# Reshaping a minibinder for a Balneolaceae NUDIX hydrolase

The target was a NUDIX hydrolase from Balneolaceae, or possibly one domain of it: MQRIKAAGGVLFRYKDSLAEILLIKRNGFWDLPKGKVENRESIEKAAMREVEEETGVKNIFIRSYLCETYHEYVQKGKAYGKTTYWYLMDANGFDGDTKPQTEEGITETEWTHLKKAFTIAHFDNLKSVIAEASKNLYK

The starting design was a 64-residue minibinder: MTEEQKAFREAAERLADALEDARRASGSGRSRKRSRGSYSFANLSPEDAKRIDKATDEFLKLVD

Here is the predicted structure of the unmutated complex.
């Protein structure tokens, strides 16, 4: 089984004193932005790069490490084990439009209140990451 | 920290703990694909599922 390292983040902002996090719609499912760690790239740098690439948000700031998740999948007949390292990220006053990375199958981005984010996330691993982030946010 | 903020953080902690405990009990966080693409922890026990559901309900009451 091939092992893969990935990194991503819960990118948050406050609007009207309520926390929102940025979700992406990848292949029809709401997900957090993340991608593979590249050669000679630190895990933190990969997390920031992938979030910026997949959402178009720029100049994000890592606030803290959250957790890691692991899952296995099969693609084109090969088995993979992916560990993803998750960071809490501040949108840092970004005031531009988000831009989903359509060439990677991402069709939408959405700033989502914590309640909606937790309920539309389809994966238990994803819910775990959002719950961990919520420990460091206001409702 | 206000009492409301403390209650929110505590509910988030209970939910995160329930999910992490279930992940560990199911073995290394493996997921099994279900119909229509949803995923849950492999071998999720009824007890763990109930704990997750209870913690989820308590958390969501405070977010709104």
């Amino acid at each position: 089984m091939q092992r893969i390292k990935a990194a991503g983040g819960v990118l948050f902002r406050y609007k009207d004193s309520l926390a929102e996090i940025l979700l992406i719609k990848r292949n029809g499912f709401w997900d957090l932005p993340k991608g593979k760690v590249e050669n000679r790239e630190s895990i933190e740098k990969a997390a920031m790069r992938e979030v910026e690439e997949e959402t178009g948000v720029k100049n994000i700031f890592i606030r803290s490490y959250l957790c890691e998740t692991y899952h296995e999948y099969v693609q084109k007949g090969k088995a993979y084990g992916k560990t993803t390292y998750w960071y809490l990220m501040d949108a840092n006053g970004f005031d531009g439009d988000t831009k989903p990375q359509t060439e990677e199958g991402i069709t939408e981005t959405e700033w989502t209140h914590l309640k909606k984010a937790f309920t539309i996330a389809h994966f238990d691993n994803l819910k775990s990451v959002i719950a961990e982030a919520s420990k460091n946010l206001y409702k | 920290m206000t009492e409301e903020q403390k209650a929110f953080r505590e509910a988030a902690e209970r939910l995160a703990d329930a999910l992490e405990d279930a992940r560990r009990a199911s073995g290394s966080g493996r997921s099994r694909k279900r119909s229509r693409g949803s995923y849950s922890f492999a071998n999720l026990s009824p007890e763990d599922a109930k704990r997750i559901d209870k913690a989820t309900d308590e958390f969501l009451k405070l977010v709104d």

The binder's two helices lay against a largely helical face of the target, including F118, A131 and S134 and the lysines K115, K127 and K135. The long loop between the binder's helices reached target E72, F123 and D124.

All structures and binding effects here were computed, not measured, and could be mistaken. Every mutation was in the binder, and each mutant was built on and compared with the baseline, the best design up to that point.

## 1. Mutant F8I, R9D, L60D, D64W

Together, F8I, R9D, L60D and D64W brought a large predicted impairment. In helix 1, F8 had packed against target L114, S134, Y138 and K139, while R9 grazed target K135. L60 in helix 2 and the terminal D64 had lain by target K115. The mutant had no reliable pose. Shrinking F8 and charging position 60 may both have cost packing, but their effects could not be separated.

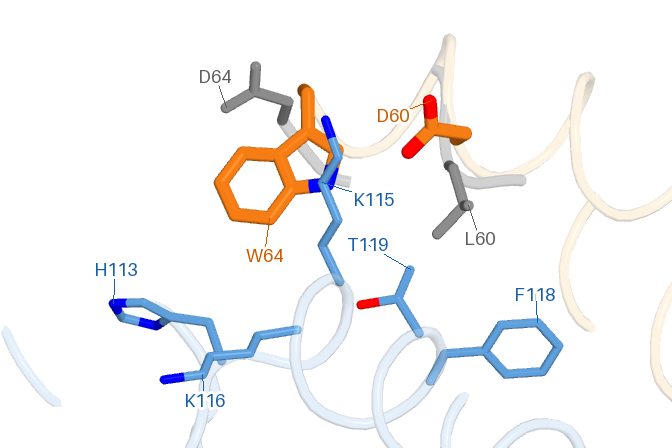
D64W and L60D, overlaid on the earlier pose near target K115, F118 and T119, with old side chains gray, new ones orange and target residues blue. Here and below, any dashes link polar atoms that lie close in one sampled model; the text goes by what most predictions agree on, which may be fewer bonds.

## 2. Mutant L15F

In the L15F mutant, predicted recognition of the target was poorer. L15, in helix 1, had rested on target F118 and A131, and with phenylalanine the binder's placement became uncertain. Both side chains are hydrophobic, which suggested a problem of shape: a rigid ring may not fit where leucine did.

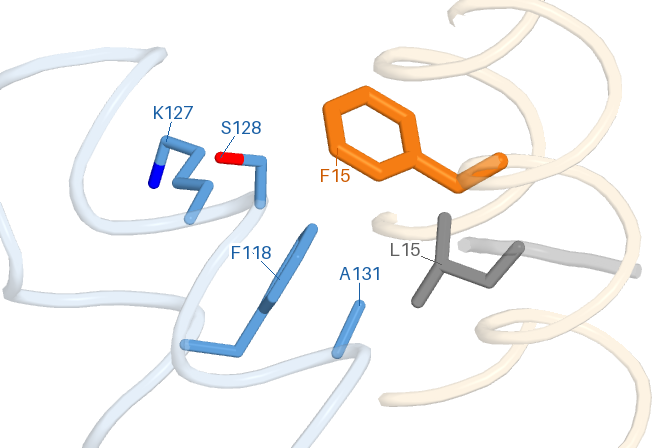
L15F beside target F118, K127, S128 and A131.

## 3. Mutant E4R, E13D, S40E, L60I

With E4R, E13D, S40E and L60I, the modelled hold on the target loosened. E13 and L60 had packed on target K135 and K115 respectively, the loop residue S40 had brushed target D124, and E4 had no lasting partner. No dependable pose emerged. Shorter reach at 13 or altered branching at 60 could have hurt, though neither was tested alone.

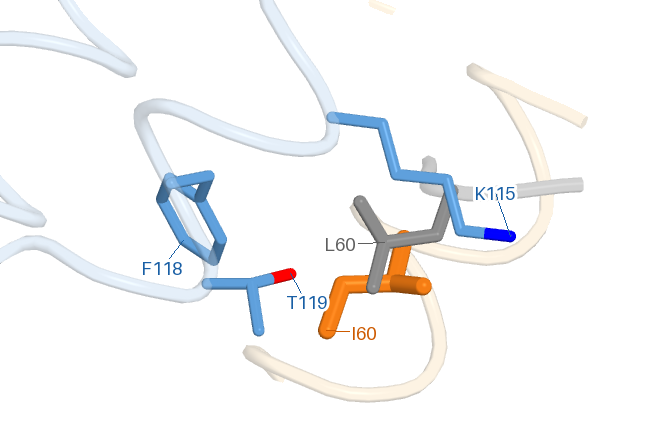
L60I near target K115, F118 and T119.

## 4. Mutant L19Q

L19Q was predicted to be a much weaker binder than the baseline. L19, in helix 1, had lain against target F118, K127 and S128, whereas the mutant could not be placed with confidence. An aromatic ring and the carbon stem of a lysine offer a greasy surface, probably a poor setting for glutamine's polar amide.

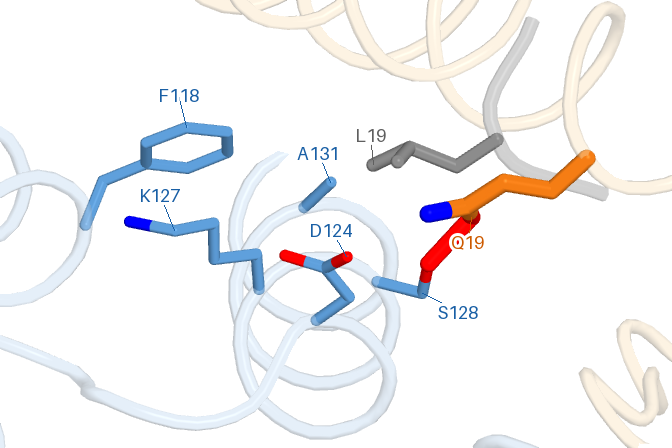
L19Q among target F118, D124, K127, S128 and A131.

## 5. Mutant L19F, S40E, V63A

With L19F, S40E and V63A, computed binding improved greatly. F19 kept leucine's partners, target F118, K127 and S128, plausibly covering them more fully. Near the binder's end, A63 packed on target K115 as valine had. E40 came close to the like-charged target D124, ordinarily a liability. No one mutation could claim the gain, and all three entered the baseline.

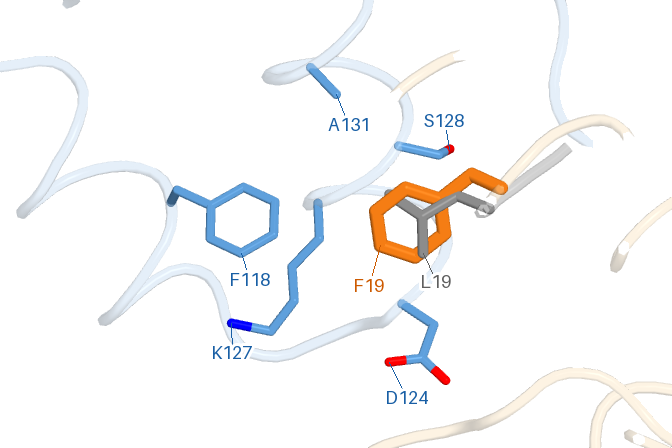
L19F among target F118, D124, K127, S128 and A131.

## 6. Mutant R9K

The R9K mutant's predicted affinity was essentially maintained. Arginine had only skimmed target K135, while lysine formed a hydrogen bond to that residue's backbone. Such a bond competes with water, which may be why it brought no clear benefit. The baseline kept R9.

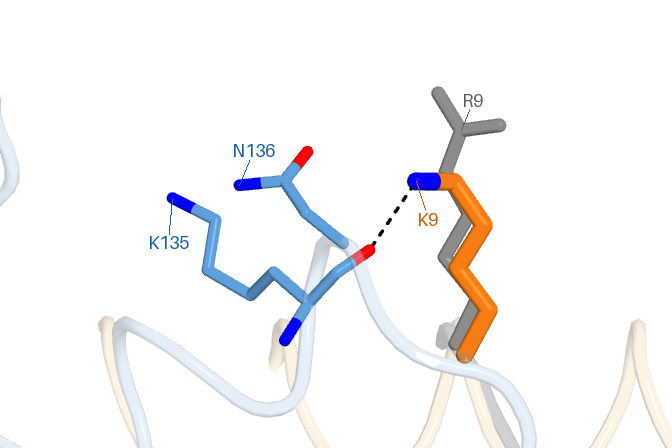
R9K next to target K135 and N136.

## 7. Mutant Q5I

Q5I was a probable impairment in the prediction. Early in helix 1, both glutamine and isoleucine packed on target Y138, so the contacts did not explain the loss. A stiff, branched hydrophobic side chain may simply have suited this edge of the site less well.

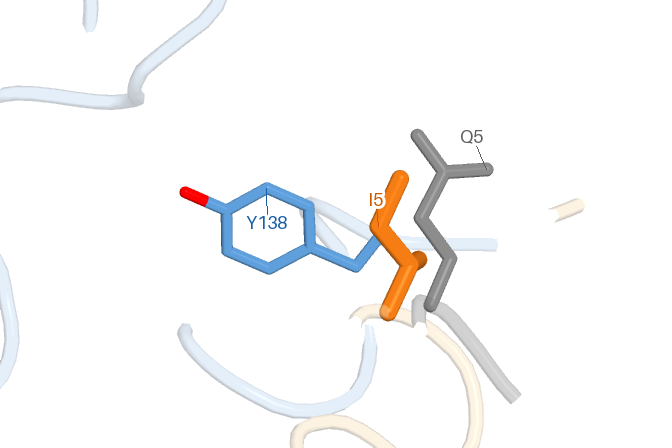
Q5I beside target Y138.

## 8. Mutant Q5G

In the Q5G mutant, modelled recognition remained intact. Glycine gave up the packing on target Y138 at little apparent cost. That contact therefore seemed dispensable, and isoleucine's penalty more likely came from what it introduced than from the loss of glutamine. Q5 stayed in the baseline.

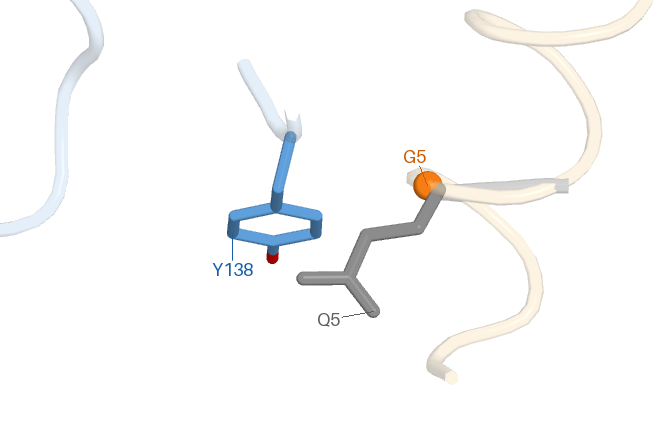
Q5G beside target Y138.

## 9. Mutant F8E, G37A, L60W

Combining F8E, G37A and L60W left the predicted hold far looser. F8 had packed on target L114 and S134, L60 on target K115 and F118, and the loop's G37 had just reached target H122 and F123. The mutant found no convincing pose. A charge against leucine at one position and an oversized ring at another were both plausible causes.

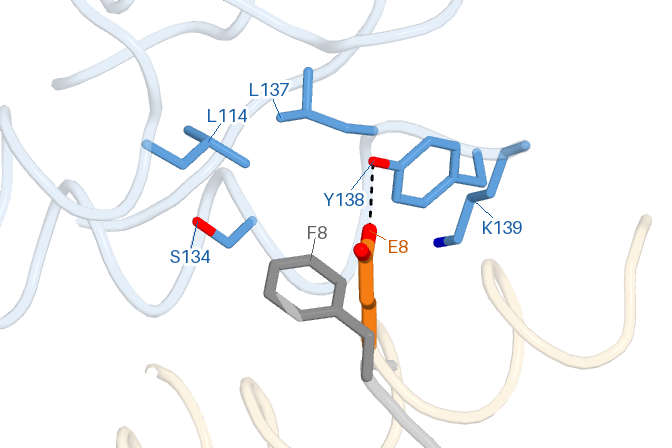
F8E near target L114, S134, L137, Y138 and K139.

## 10. Mutant G29R, G37F, F59D, A63T

The mutant carrying G29R, G37F, F59D and A63T was computed to be a far weaker binder, with no trustworthy pose. In helix 2, F59 had covered target F118 and S134, and A63 had met target K115. The two glycines had made only glancing contacts. Aspartate would be a poor substitute against an aromatic ring, but replacing glycines might also have restricted the loop.

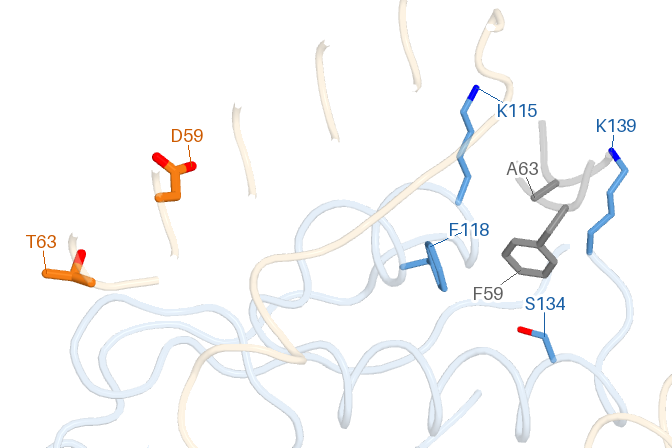
A63T and F59D, overlaid on the earlier pose near target K115, F118, S134 and K139.

## 11. Mutant L15M

With L15M, predicted binding worsened. Methionine still packed on target F118 and A131, but binder F8 lost its packing on target S134, hinting at a small disturbance along helix 1. Since both a flexible chain and a ring had fallen short here, leucine's compact shape appeared to matter.

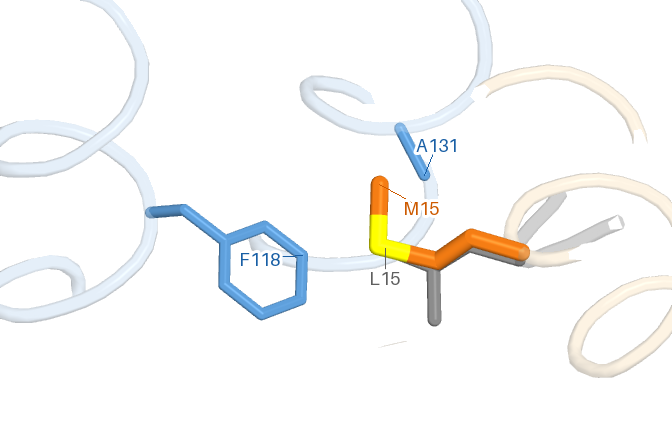
L15M against target F118 and A131.

## 12. Mutant F8L, R36A, L60E, D64E

With F8L, R36A, L60E and D64E, expected affinity decreased sharply. F8 and L60 had supplied hydrophobic packing, the latter on target K115 and F118. D64 had formed a salt bridge with target K115, and the loop's R36 had grazed target H122. The new pose was unresolved. An acid near a lysine can look attractive, but E60 may have sacrificed more useful nonpolar contact.

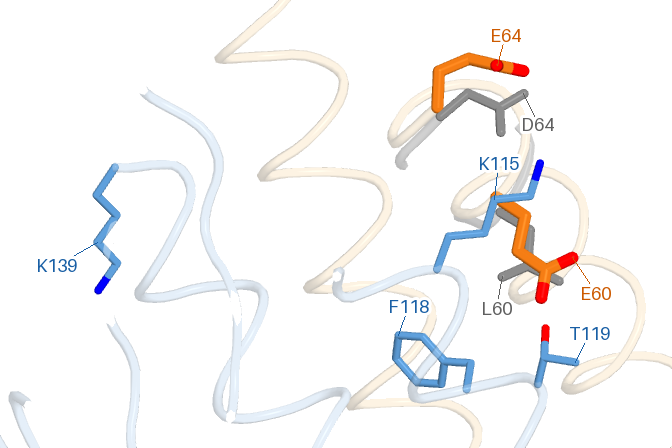
L60E and D64E near target K115, F118, T119 and K139.

## 13. Mutant E40T, F41W, F59M

The combination of E40T, F41W and F59M was a predicted impairment, and the binder shifted on the target. T40 escaped the like-charge approach to target D124, and W41 packed on target Y70, where F41 had skimmed target D124 and N125. M59 kept target F118 but lost S134, as binder F8 and A12 also did. Helix 1 picked up contacts with target K115, A131 and Y138, which apparently did not compensate.

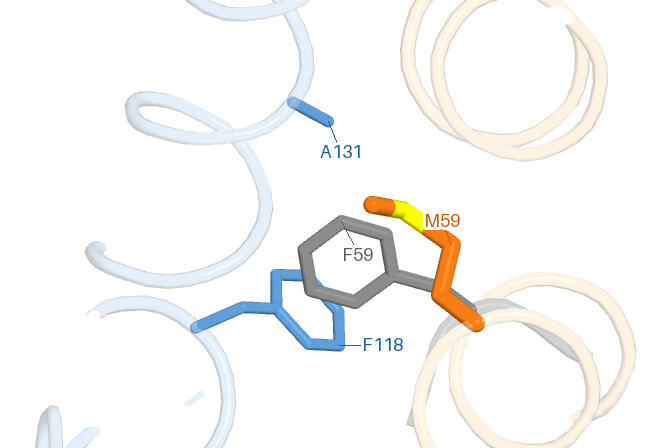
F59M near target F118 and A131, with the old binder overlaid on the new pose.

## 14. Mutant R9D, A12T, L15K, G29A

In the mutant with R9D, A12T, L15K and G29A, predicted recognition was far poorer and no pose was credible. A12 had sat against target S134 and K135, and L15 against target F118 and A131, while R9 and G29 made only light contacts. Threonine may have crowded the helix, and lysine would have brought charge into a nonpolar spot, but the blame could not be divided.

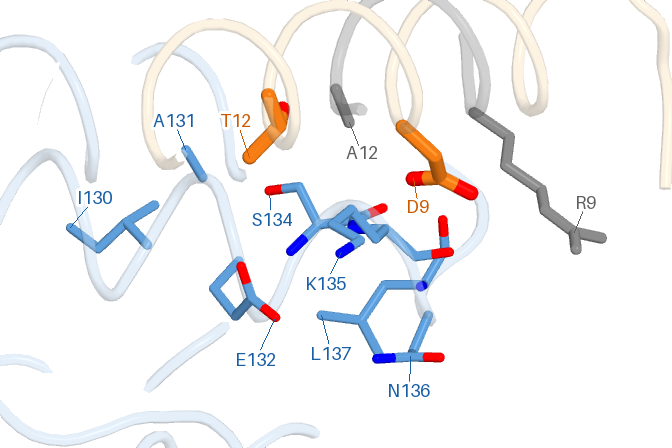
R9D and A12T, overlaid on the earlier pose near target A131, S134 and K135.

## 15. Mutant K33R

K33R tightened the modelled hold on the target. In the loop, lysine had no steady partner, whereas arginine just reached target E72, and binder F41 gained packing on target S128. Arginine's longer reach toward an acid may have helped settle the loop, although so faint a contact was only a partial explanation. K33R joined the baseline.

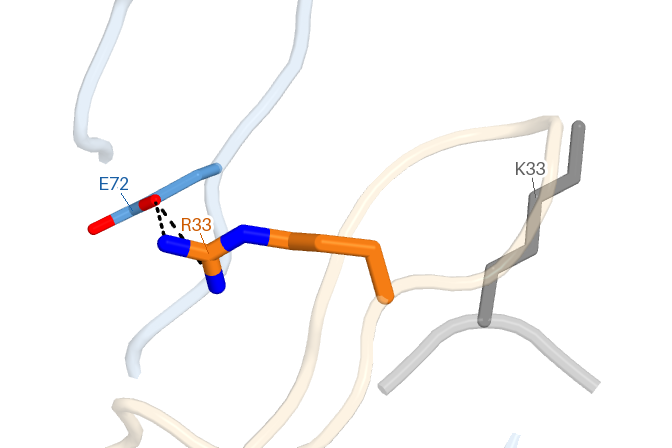
K33R near target E72, with the old binder overlaid on the new pose.

## 16. Mutant G29S, K50R, T56S, D64Q

The mutant with G29S, K50R, T56S and D64Q was predicted to be a stronger binder. Q64 gave up aspartate's salt bridge with target K115, but packed on target L18 and K139 and formed backbone-to-backbone hydrogen bonds with target K115 and K139. S56 rested on target F118 as threonine had, S29 brushed target Y70, and position 50 remained unengaged. A better-seated terminus was a plausible but unisolated cause, and all four mutations were carried forward.

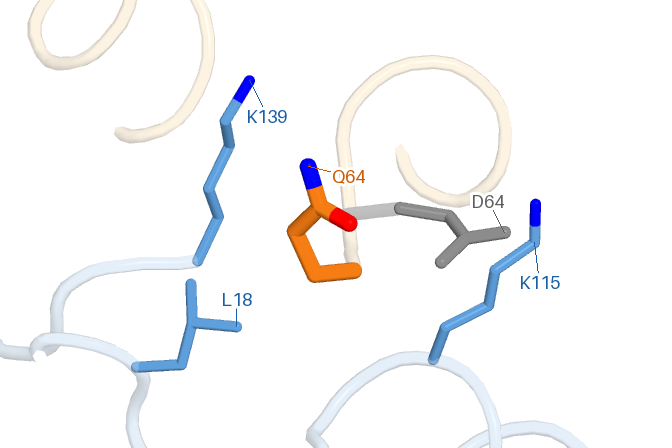
D64Q among target L18, K115 and K139.

## 17. Mutant A63I

With A63I, computed binding worsened greatly. Isoleucine kept alanine's contact with target K115 and added target L114, and binder F8 gained target Y138. However, the neighboring Q64 lost its packing on target K139. The extra bulk probably unsettled the terminus, a reminder that added contacts need not mean a better fit.

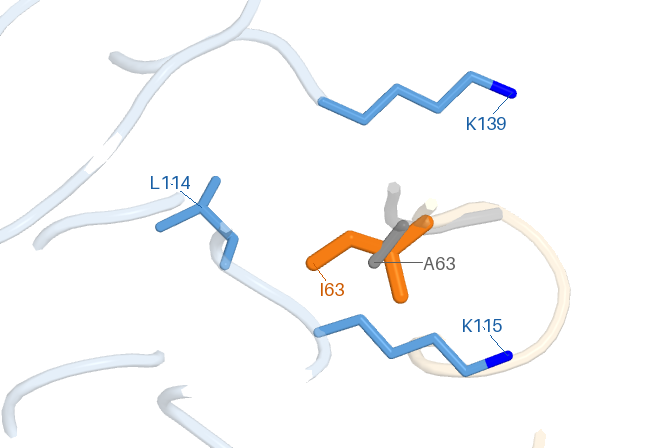
A63I among target L114, K115 and K139.

## 18. Mutant R33K, E40S, A63I

With R33K, E40S and A63I, predicted affinity fell steeply. Neither residue at 33 held a steady contact in this comparison. E40 had by now been hydrogen bonded to the backbone of target Y70, whereas serine only skimmed target Y70, H71 and N125. I63 packed on target L114, K115 and K139, and Q64 again lost its packing on that last residue. Because A63I alone had caused a large drop, the cost of the two reversions remained unclear.

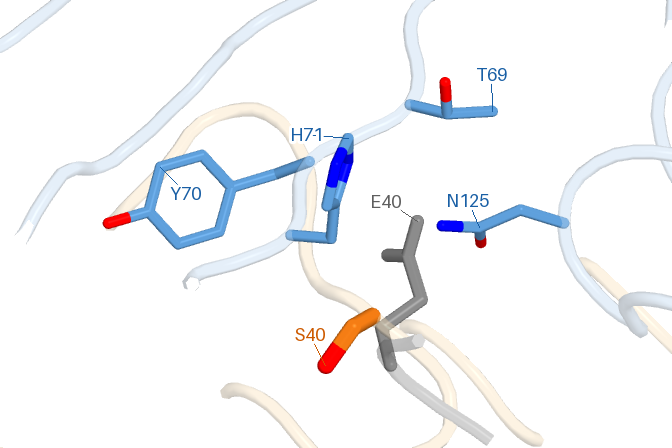
E40S near target T69, Y70, H71 and N125.

## The final design

Mutant 16 was the best overall, with a confidently modelled interface and far better predicted binding than the start. It carried L19F, G29S, K33R, S40E, K50R, T56S, V63A and D64Q.

Its sequence was: MTEEQKAFREAAERLADAFEDARRASGSSRSRRRSRGSYEFANLSPEDARRIDKASDEFLKLAQ

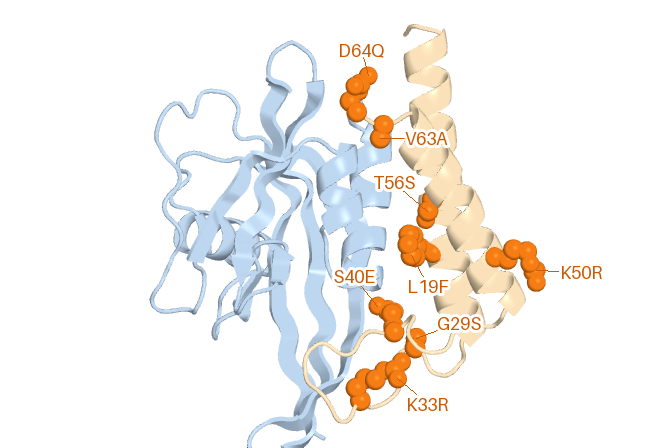
The whole final complex, with the target pale blue, the binder pale orange and side chains that differ from the start as orange spheres.

## What the predictions favor

The predictions favor a hydrophobic cluster around target F118, formed by binder L15, F19, F59 and L60 with a small residue at 56 alongside. Single mutations supported leucine at 15 over phenylalanine or methionine, and a nonpolar side chain at 19 over glutamine. Binder F8 against target L114 and the small A12 against target S134 and K135 extended this surface. Positions 8, 12, 59 and 60 look worth preserving, although they were changed only in combinations.

Around that core, the models favor arginine at binder position 33 and alanine over isoleucine at 63, leaving room for Q64 near target K115 and K139. In the final loop, binder S38 and E40 hydrogen bonded to the backbone of target E72 and Y70, while binder Y39 and F41 laid their rings along the target's F123 to S128 stretch. At the rim, binder position 9 tolerated lysine and position 5 tolerated glycine.

The changes to avoid, on these predictions, are polar or charged groups in the hydrophobic cluster, reshaping of L15, and isoleucine at binder position 5 or, above all, 63.